# Fitting a minibinder to a Sel1 repeat protein

The surface this binder covers is mostly helical. One part is a small hydrophobic patch rimmed by charged side chains, and beside it lies a stretch of histidines, lysines and aromatic rings. The target is a Sel1 repeat family protein from a Rhodospirillales bacterium, and the binder has 69 residues. All structures and outcomes here are model-based predictions, untested by experiment.

Target: MVIKTLLTALLITLVQPAEAQDYETGKAAYKRGDYPTALQHFRPLAKRGHAKAQSNLGFMYSKGHGVTQNYVRSISWLSKAAVQNDAHAQHNLGIIHGNGLGVPQDHFLAYLWFTVASANGHKSSAIKRELAATRLEPEDQKIANEIARKCRLKPIFCGKYAVPGKDI

Starting binder: MSDNPDDVSVEEALEMMKKVLSDYYYNDFKFDMLNGTEEDRIRMTRAVLPLYKEYLANGGKGDDDDDDD

At the start, binder M17, F29, M44, A47 and L51 gather around target I127. Binder D28, D32, D40 and R43 form salt bridges nearby, Y25 lies against target H91 and H122, and an acidic tail reaches target H88 and K31. Each mutant makes several swaps in the best design so far, and swaps always name binder residues.

## R46->T + L51->A + D68->Q

This trio seems, in the model, to diminish affinity sharply. Binder L51, in helix 3, rests against target K123 and I127, whereas alanine meets A126 and I127. Position 46 loses a faint contact with target E130, and Q68 only grazes the target. The binder also docks differently, perhaps because the shorter side chain at 51 supports it less well.

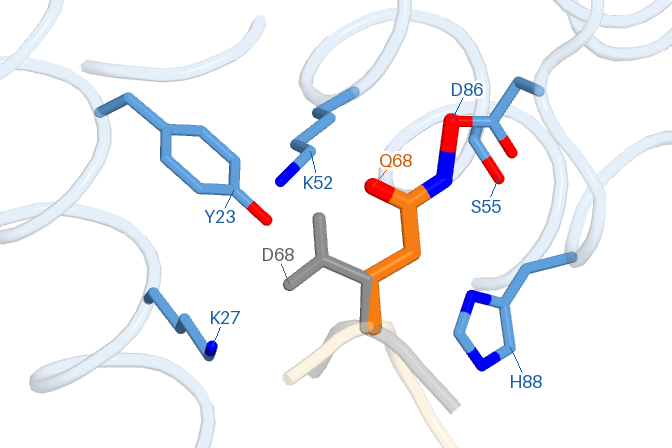
D68->Q near target K27, S55 and H88, with the old side chain gray, the new one orange and target residues blue. Each close-up shows one of several predicted models, with close polar atoms joined by dashes; the text goes by what most predictions agree on, which may be fewer bonds.

## V20->L + D40->S + D67->S

The variant's predicted grip is far looser than before, and no reliable bound arrangement emerges. Binder D40, in helix 3, hydrogen-bonds to target T134 and pairs with R135, a salt bridge serine cannot make. That is a plausible cost, though the other swaps disturb contacts with target K123 (from V20) and H88 (from D67).

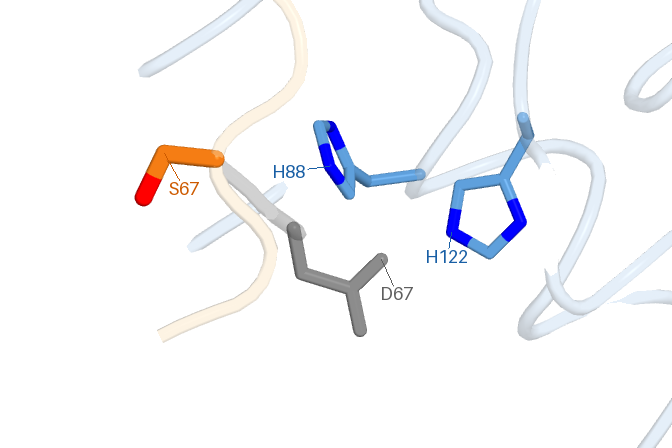
D67->S, laid onto the earlier pose, beside target H88 and H122.

## Y24->F + R43->M + A47->W

This mutant is classed as strongly affinity-reducing, with no dependable predicted complex. Binder A47 sits against target A126 and I127, where tryptophan probably lacks room. Methionine also gives up the salt bridge from binder R43 to target E130, and phenylalanine removes a hydroxyl at the edge of the interface.

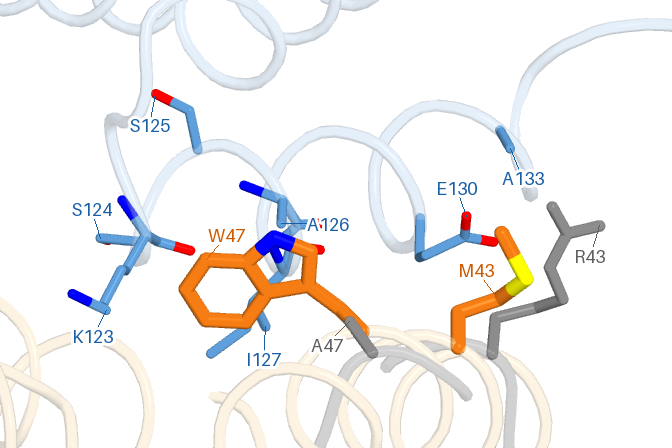
A47->W and R43->M, laid onto the earlier pose, facing target A126, I127 and E130.

## E39->D + R43->K + D66->N

Binding is predicted to be much weaker than in the best design so far. The shorter D39 hardly reaches target T134, K43 keeps T134 but loses E130, and N66 merely brushes target K27 and K31. Elsewhere, binder M17, D32 and D40 each lose a contact. Even swaps that preserve charge may unsettle their neighbours.

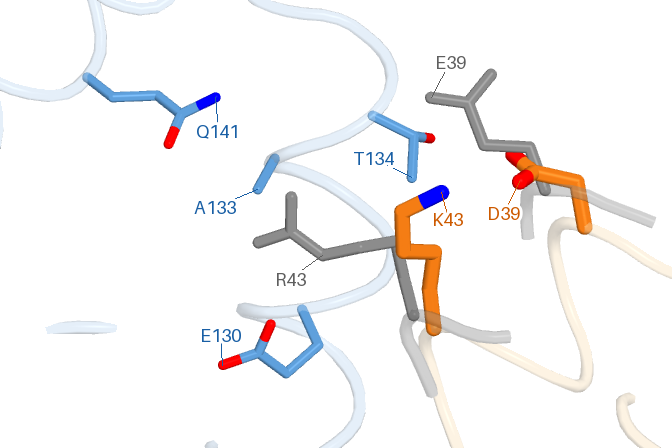
R43->K and E39->D near target E130 and T134.

## A47->M + D63->N + D69->Y

These swaps seem to cut predicted affinity severely, leaving the binder without a convincing placement. Methionine again adds bulk opposite target A126 and I127. The tail also loses two negative charges, one near target K123 and one paired with K31, so crowding is only one possible cause.

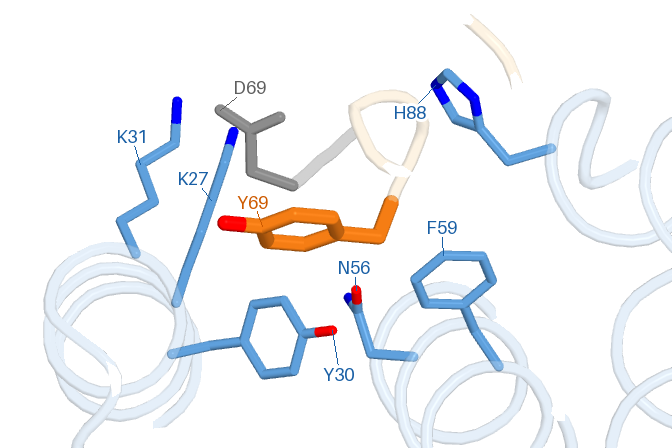
D69->Y among target K27, Y30, K31 and F59.

## E39->K + D40->E + D69->Q

The modelled grip is tighter than before. Binder E40 keeps the salt bridge to target R135 and lies along L131 and T134, though the hydrogen bond to T134 goes. K39 only skims T134. At the tail's tip, Q69 trades the salt bridge with target K31 for a hydrogen bond to S55 and contact with F59 and H88, while binder D63 gains a salt bridge to target K123.

Glutamate's extra reach and glutamine's neutral amide may both suit their surroundings, but the credit cannot be divided. All three swaps carry forward.

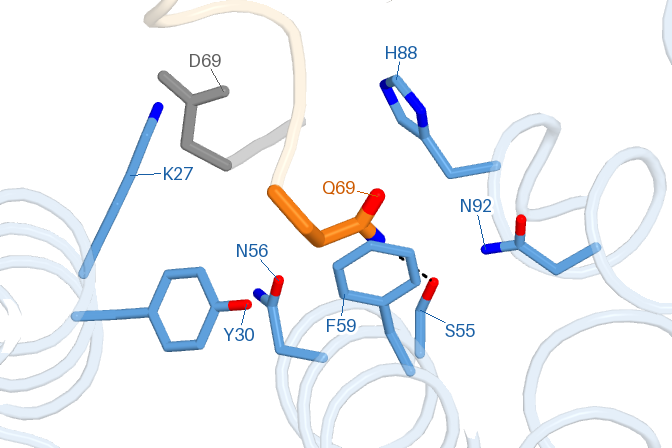
D69->Q beside target S55, F59 and H88.

## Y25->K + L51->P + Q69->I

The prediction classes this mutant as heavily affinity-reducing. Binder Y25, in helix 2, hydrogen-bonds to target H88 and H122 and leans on H91. Lysine loses all this and puts a positive charge near target K128. The binder shifts, with P51, a likely helix breaker, now against target E130, L131 and T134. I69 moves from target S55 toward Y30 and F42.

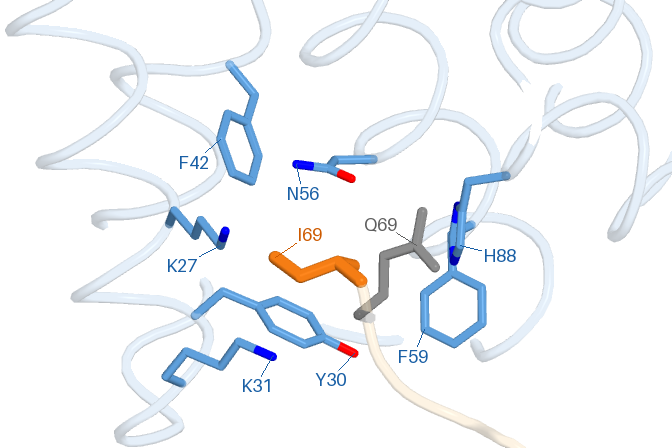
Q69->I among target Y30, F42, N56 and F59.

## L21->D + M44->F + A47->F

This variant is expected to bind far less strongly, and its position on the target is unresolved. Binder M44 and A47 together cover target A126, I127 and L131, and two rigid rings probably overfill that space. Aspartate at loop position 21 could attract target K123, but removes the leucine that lies against it.

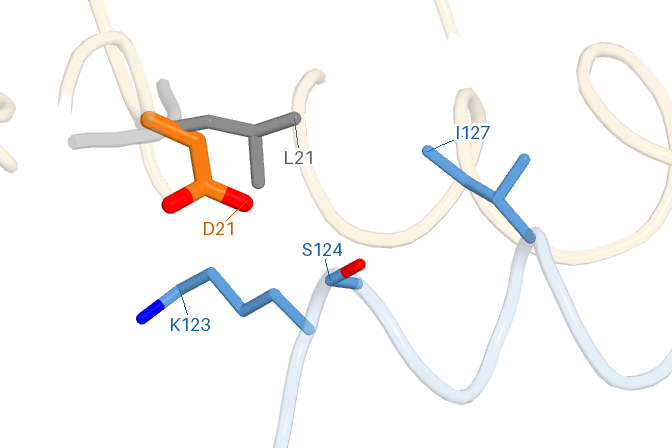
L21->D, laid onto the earlier pose, near target K123, S124 and I127.

## Y24->E + R43->I + D66->N

Together these seem to lower computed affinity greatly. Isoleucine stays against target E130 and T134 but cannot make arginine's polar links to E130 and Q141. N66 exchanges a salt bridge with target K31 for a backbone hydrogen bond to H88, and E24 remains peripheral. Binder M17, E40 and A47 each lose a contact, suggesting a poorer fit overall.

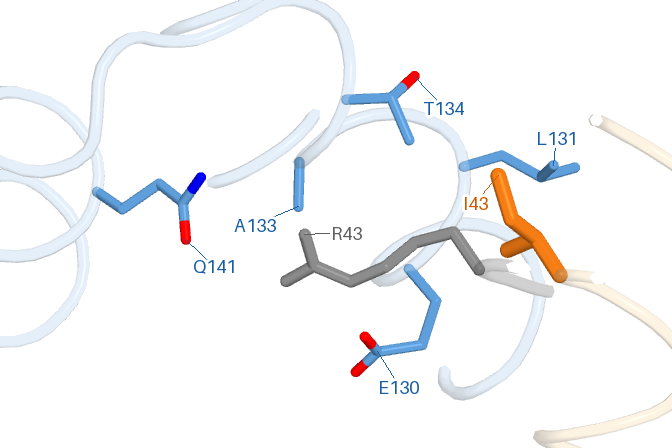
R43->I against target E130, L131 and T134.

## Y24->R + E40->R + D67->N

The predicted hold is far looser, with no trustworthy docking. Arginine at 40 turns a salt bridge with target R135 into a likely repulsion. The other swaps, near target K63 and H88, also make the binder more positive against a surface rich in lysine.

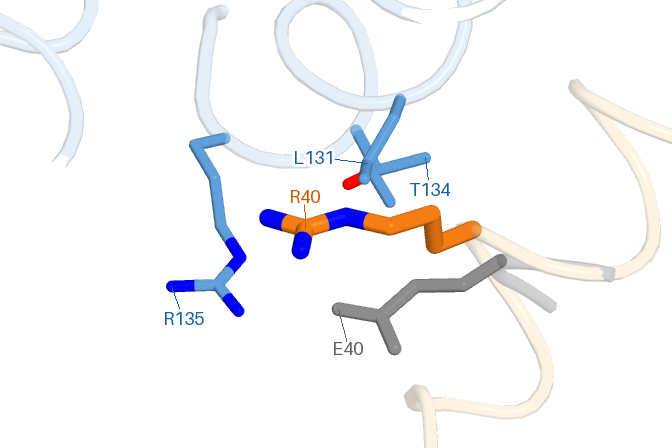
E40->R, laid onto the earlier pose, facing target L131, T134 and R135.

## Y24->D + E40->L + D67->Y

This mutant's predicted class is strongly affinity-reducing, and the model cannot settle on a complex. Leucine at 40 could cover target L131 but offers R135 no charge, which hints that hydrophobic contact alone is insufficient there. Y24->D near target F59 and the bulkier Y67 near H88 may also contribute.

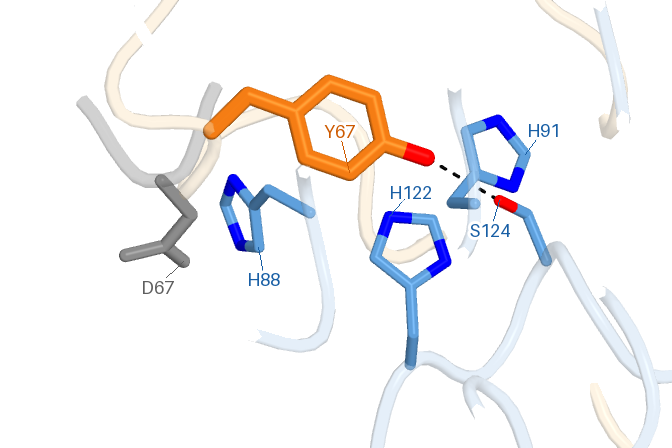
D67->Y near target H88, H91 and H122.

## Y24->F + D28->P + L51->S

Modelled binding falls well below that of the best design so far, with no credible pose. Proline removes the salt bridge from binder D28 to target K128 and may distort helix 2. Serine replaces a leucine spanning target K123, A126 and I127 with a small polar group. Either seems costlier than losing the Y24 hydroxyl.

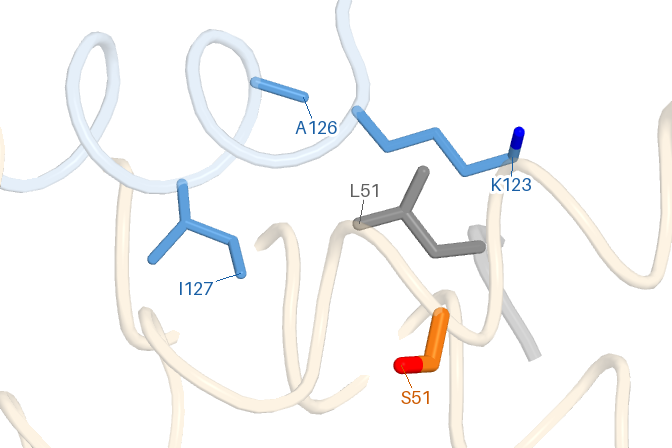
L51->S, laid onto the earlier pose, opposite target K123, A126 and I127.

## Y25->M + D66->K + D67->Q

The model suggests that these swaps diminish affinity greatly. Methionine still touches target H91 and H122 but lacks tyrosine's hydrogen bonds. K66 loses the salt bridge to target K31, and Q67 scarcely reaches H88. Binder Y24 gains a hydrogen bond to target K63, yet binder V20, L21 and D63 all release K123. The losses apparently outweigh the gains.

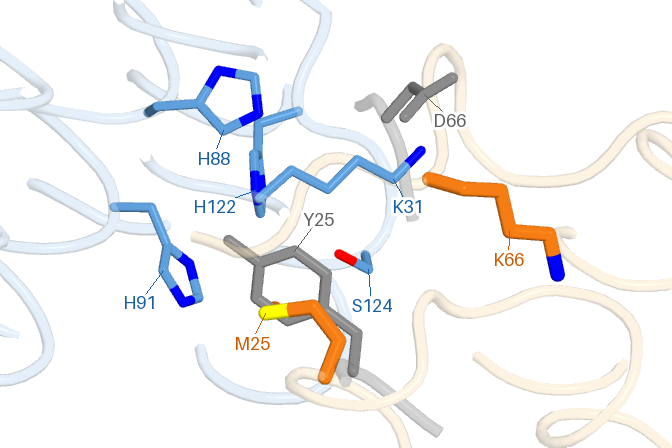
Y25->M and D66->K with target K31, H88, H91 and H122.

## D28->Y + R46->K + A47->P

The computed grip is much looser than before, and no bound position is well supported. Tyrosine removes the charge facing target K128, while proline at 47 may bend helix 3 just where it meets target A126 and I127. Binder R46 has no lasting target contact to lose.

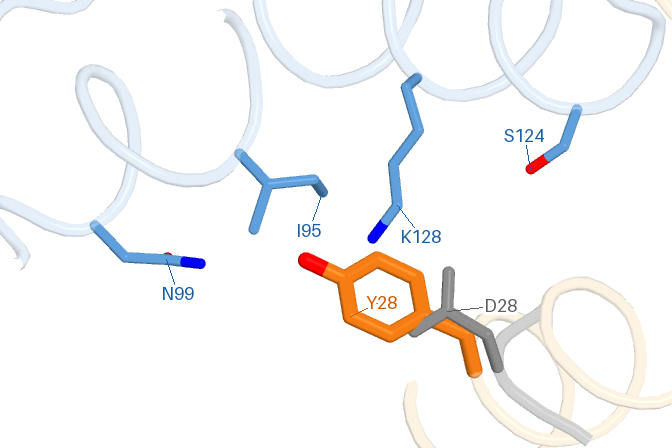
D28->Y, laid onto the earlier pose, near target S124 and K128.

## E40->D + M44->F + L51->D

This mutant is classed as sharply affinity-reducing, with no reliable modelled interface. Aspartate at 40 pairs with target R135 in the starting design, so suspicion falls mainly on the other swaps. F44 replaces a flexible side chain over target I127 and L131, and D51 puts a charge against A126 and I127.

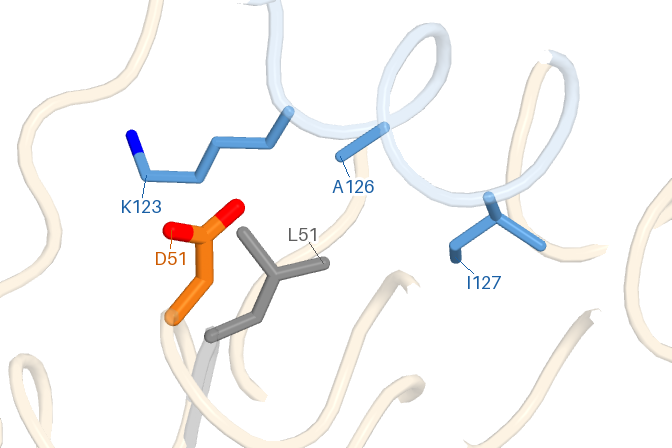
L51->D, laid onto the earlier pose, beside target K123, A126 and I127.

## F29->M + K39->N + D68->Y

The variant is predicted to bind much less strongly. M29, in helix 2, keeps target I127 and adds S124 and K128. Y68 reaches target K27 and H88, and N39 stays marginal. Binder V20 and A47 lose target K123 and A126 respectively, but the contacts do not clearly explain so large a drop.

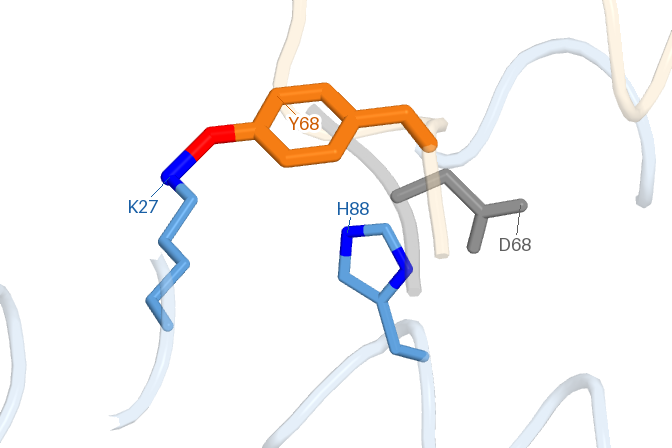
D68->Y beside target K27 and H88.

## R46->A + L51->F + D68->V

These swaps seem to weaken predicted affinity markedly, and the binder finds no convincing seat. Binder R46 and D68 do little at the interface, which points to position 51. Phenylalanine is hydrophobic like leucine, but its flat ring may fit poorly against target K123, A126 and I127.

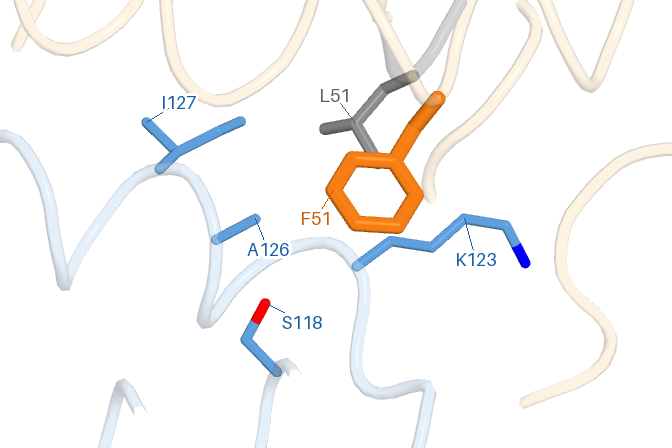
L51->F, laid onto the earlier pose, facing target K123, A126 and I127.

## R43->Q + D67->Q + Q69->I

The predicted grip is about as tight as before. Q43 replaces the salt bridge to target E130 with a hydrogen bond. Q67 keeps the backbone hydrogen bond to target H88, which needs no particular side chain. I69 gives up target S55 but lies against K27, Y30, N56 and F59.

D67->Q and Q69->I thus seem tolerable, and their earlier partners probably account for those earlier losses. The best design so far stays unchanged.

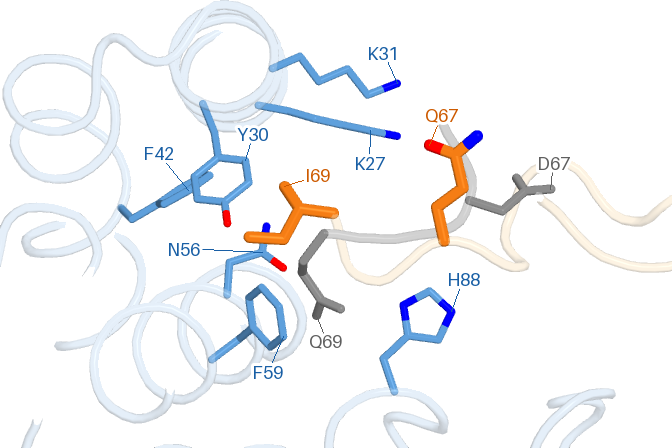
Q69->I and D67->Q near target Y30, F59 and H88.

## S2->P + R43->A + D65->A

The prediction classes this mutant as affinity-enhancing. A43 still touches target E130 but gives up the salt bridge and the contacts with T134 and Q141. P2 makes no steady contact, A65 grazes target K31, and binder Q69 gains a hydrogen bond to the backbone of target S55.

Arginine at 43 is evidently dispensable here, so its loss alone is unlikely to explain the earlier drops. Alanine may stabilize helix 3, but the contacts give no clear reason for the gain, and no swap is isolated. All three are kept.

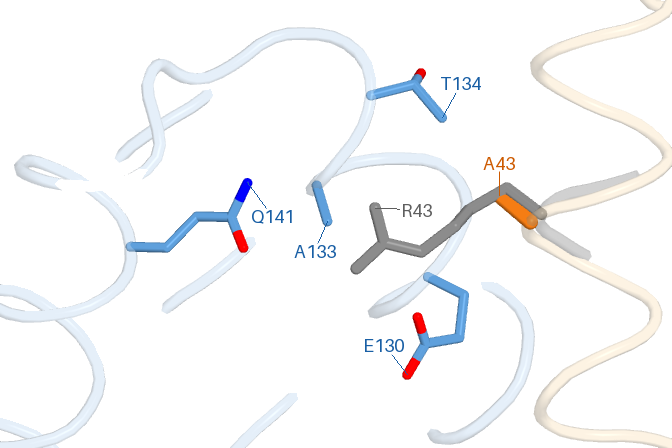
R43->A beside target E130 and T134.

## The resulting design

The best design overall combines S2->P + E39->K + D40->E + R43->A + D65->A + D69->Q. It is predicted to bind better than the start, and its interface is modelled with confidence.

Final binder: MPDNPDDVSVEEALEMMKKVLSDYYYNDFKFDMLNGTEKERIAMTRAVLPLYKEYLANGGKGDDADDDQ

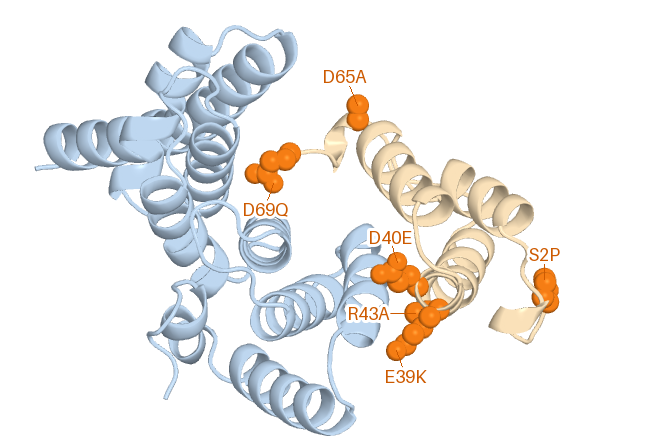
The final complex, with the target pale blue, the binder pale orange and side chains that differ from the start as orange spheres.

## What this target wants

Since swaps always come in groups, these preferences are inferences. The predictions favor a closely fitted hydrophobic center around target I127, built from binder M17, F29, M44, A47 and L51. Position 47 appears to need a small side chain, 44 a flexible one and 51 leucine's shape.

Around that center, they favor acids facing the target's positive charges: binder D28 and D32 for K128, E40 for R135, D63 for K123 and D66 for K31. Binder Y25 supplies both a ring and a hydroxyl to the target's histidines. Positions 43, 67 and 69 allow more choice: alanine or glutamine at 43, aspartate or glutamine at 67, and glutamine or isoleucine beside target F59 at 69.

The predictions argue against extra bulk or polar groups in the center, proline in the contacting helices, and removing or reversing the charge opposite target R135 or K128.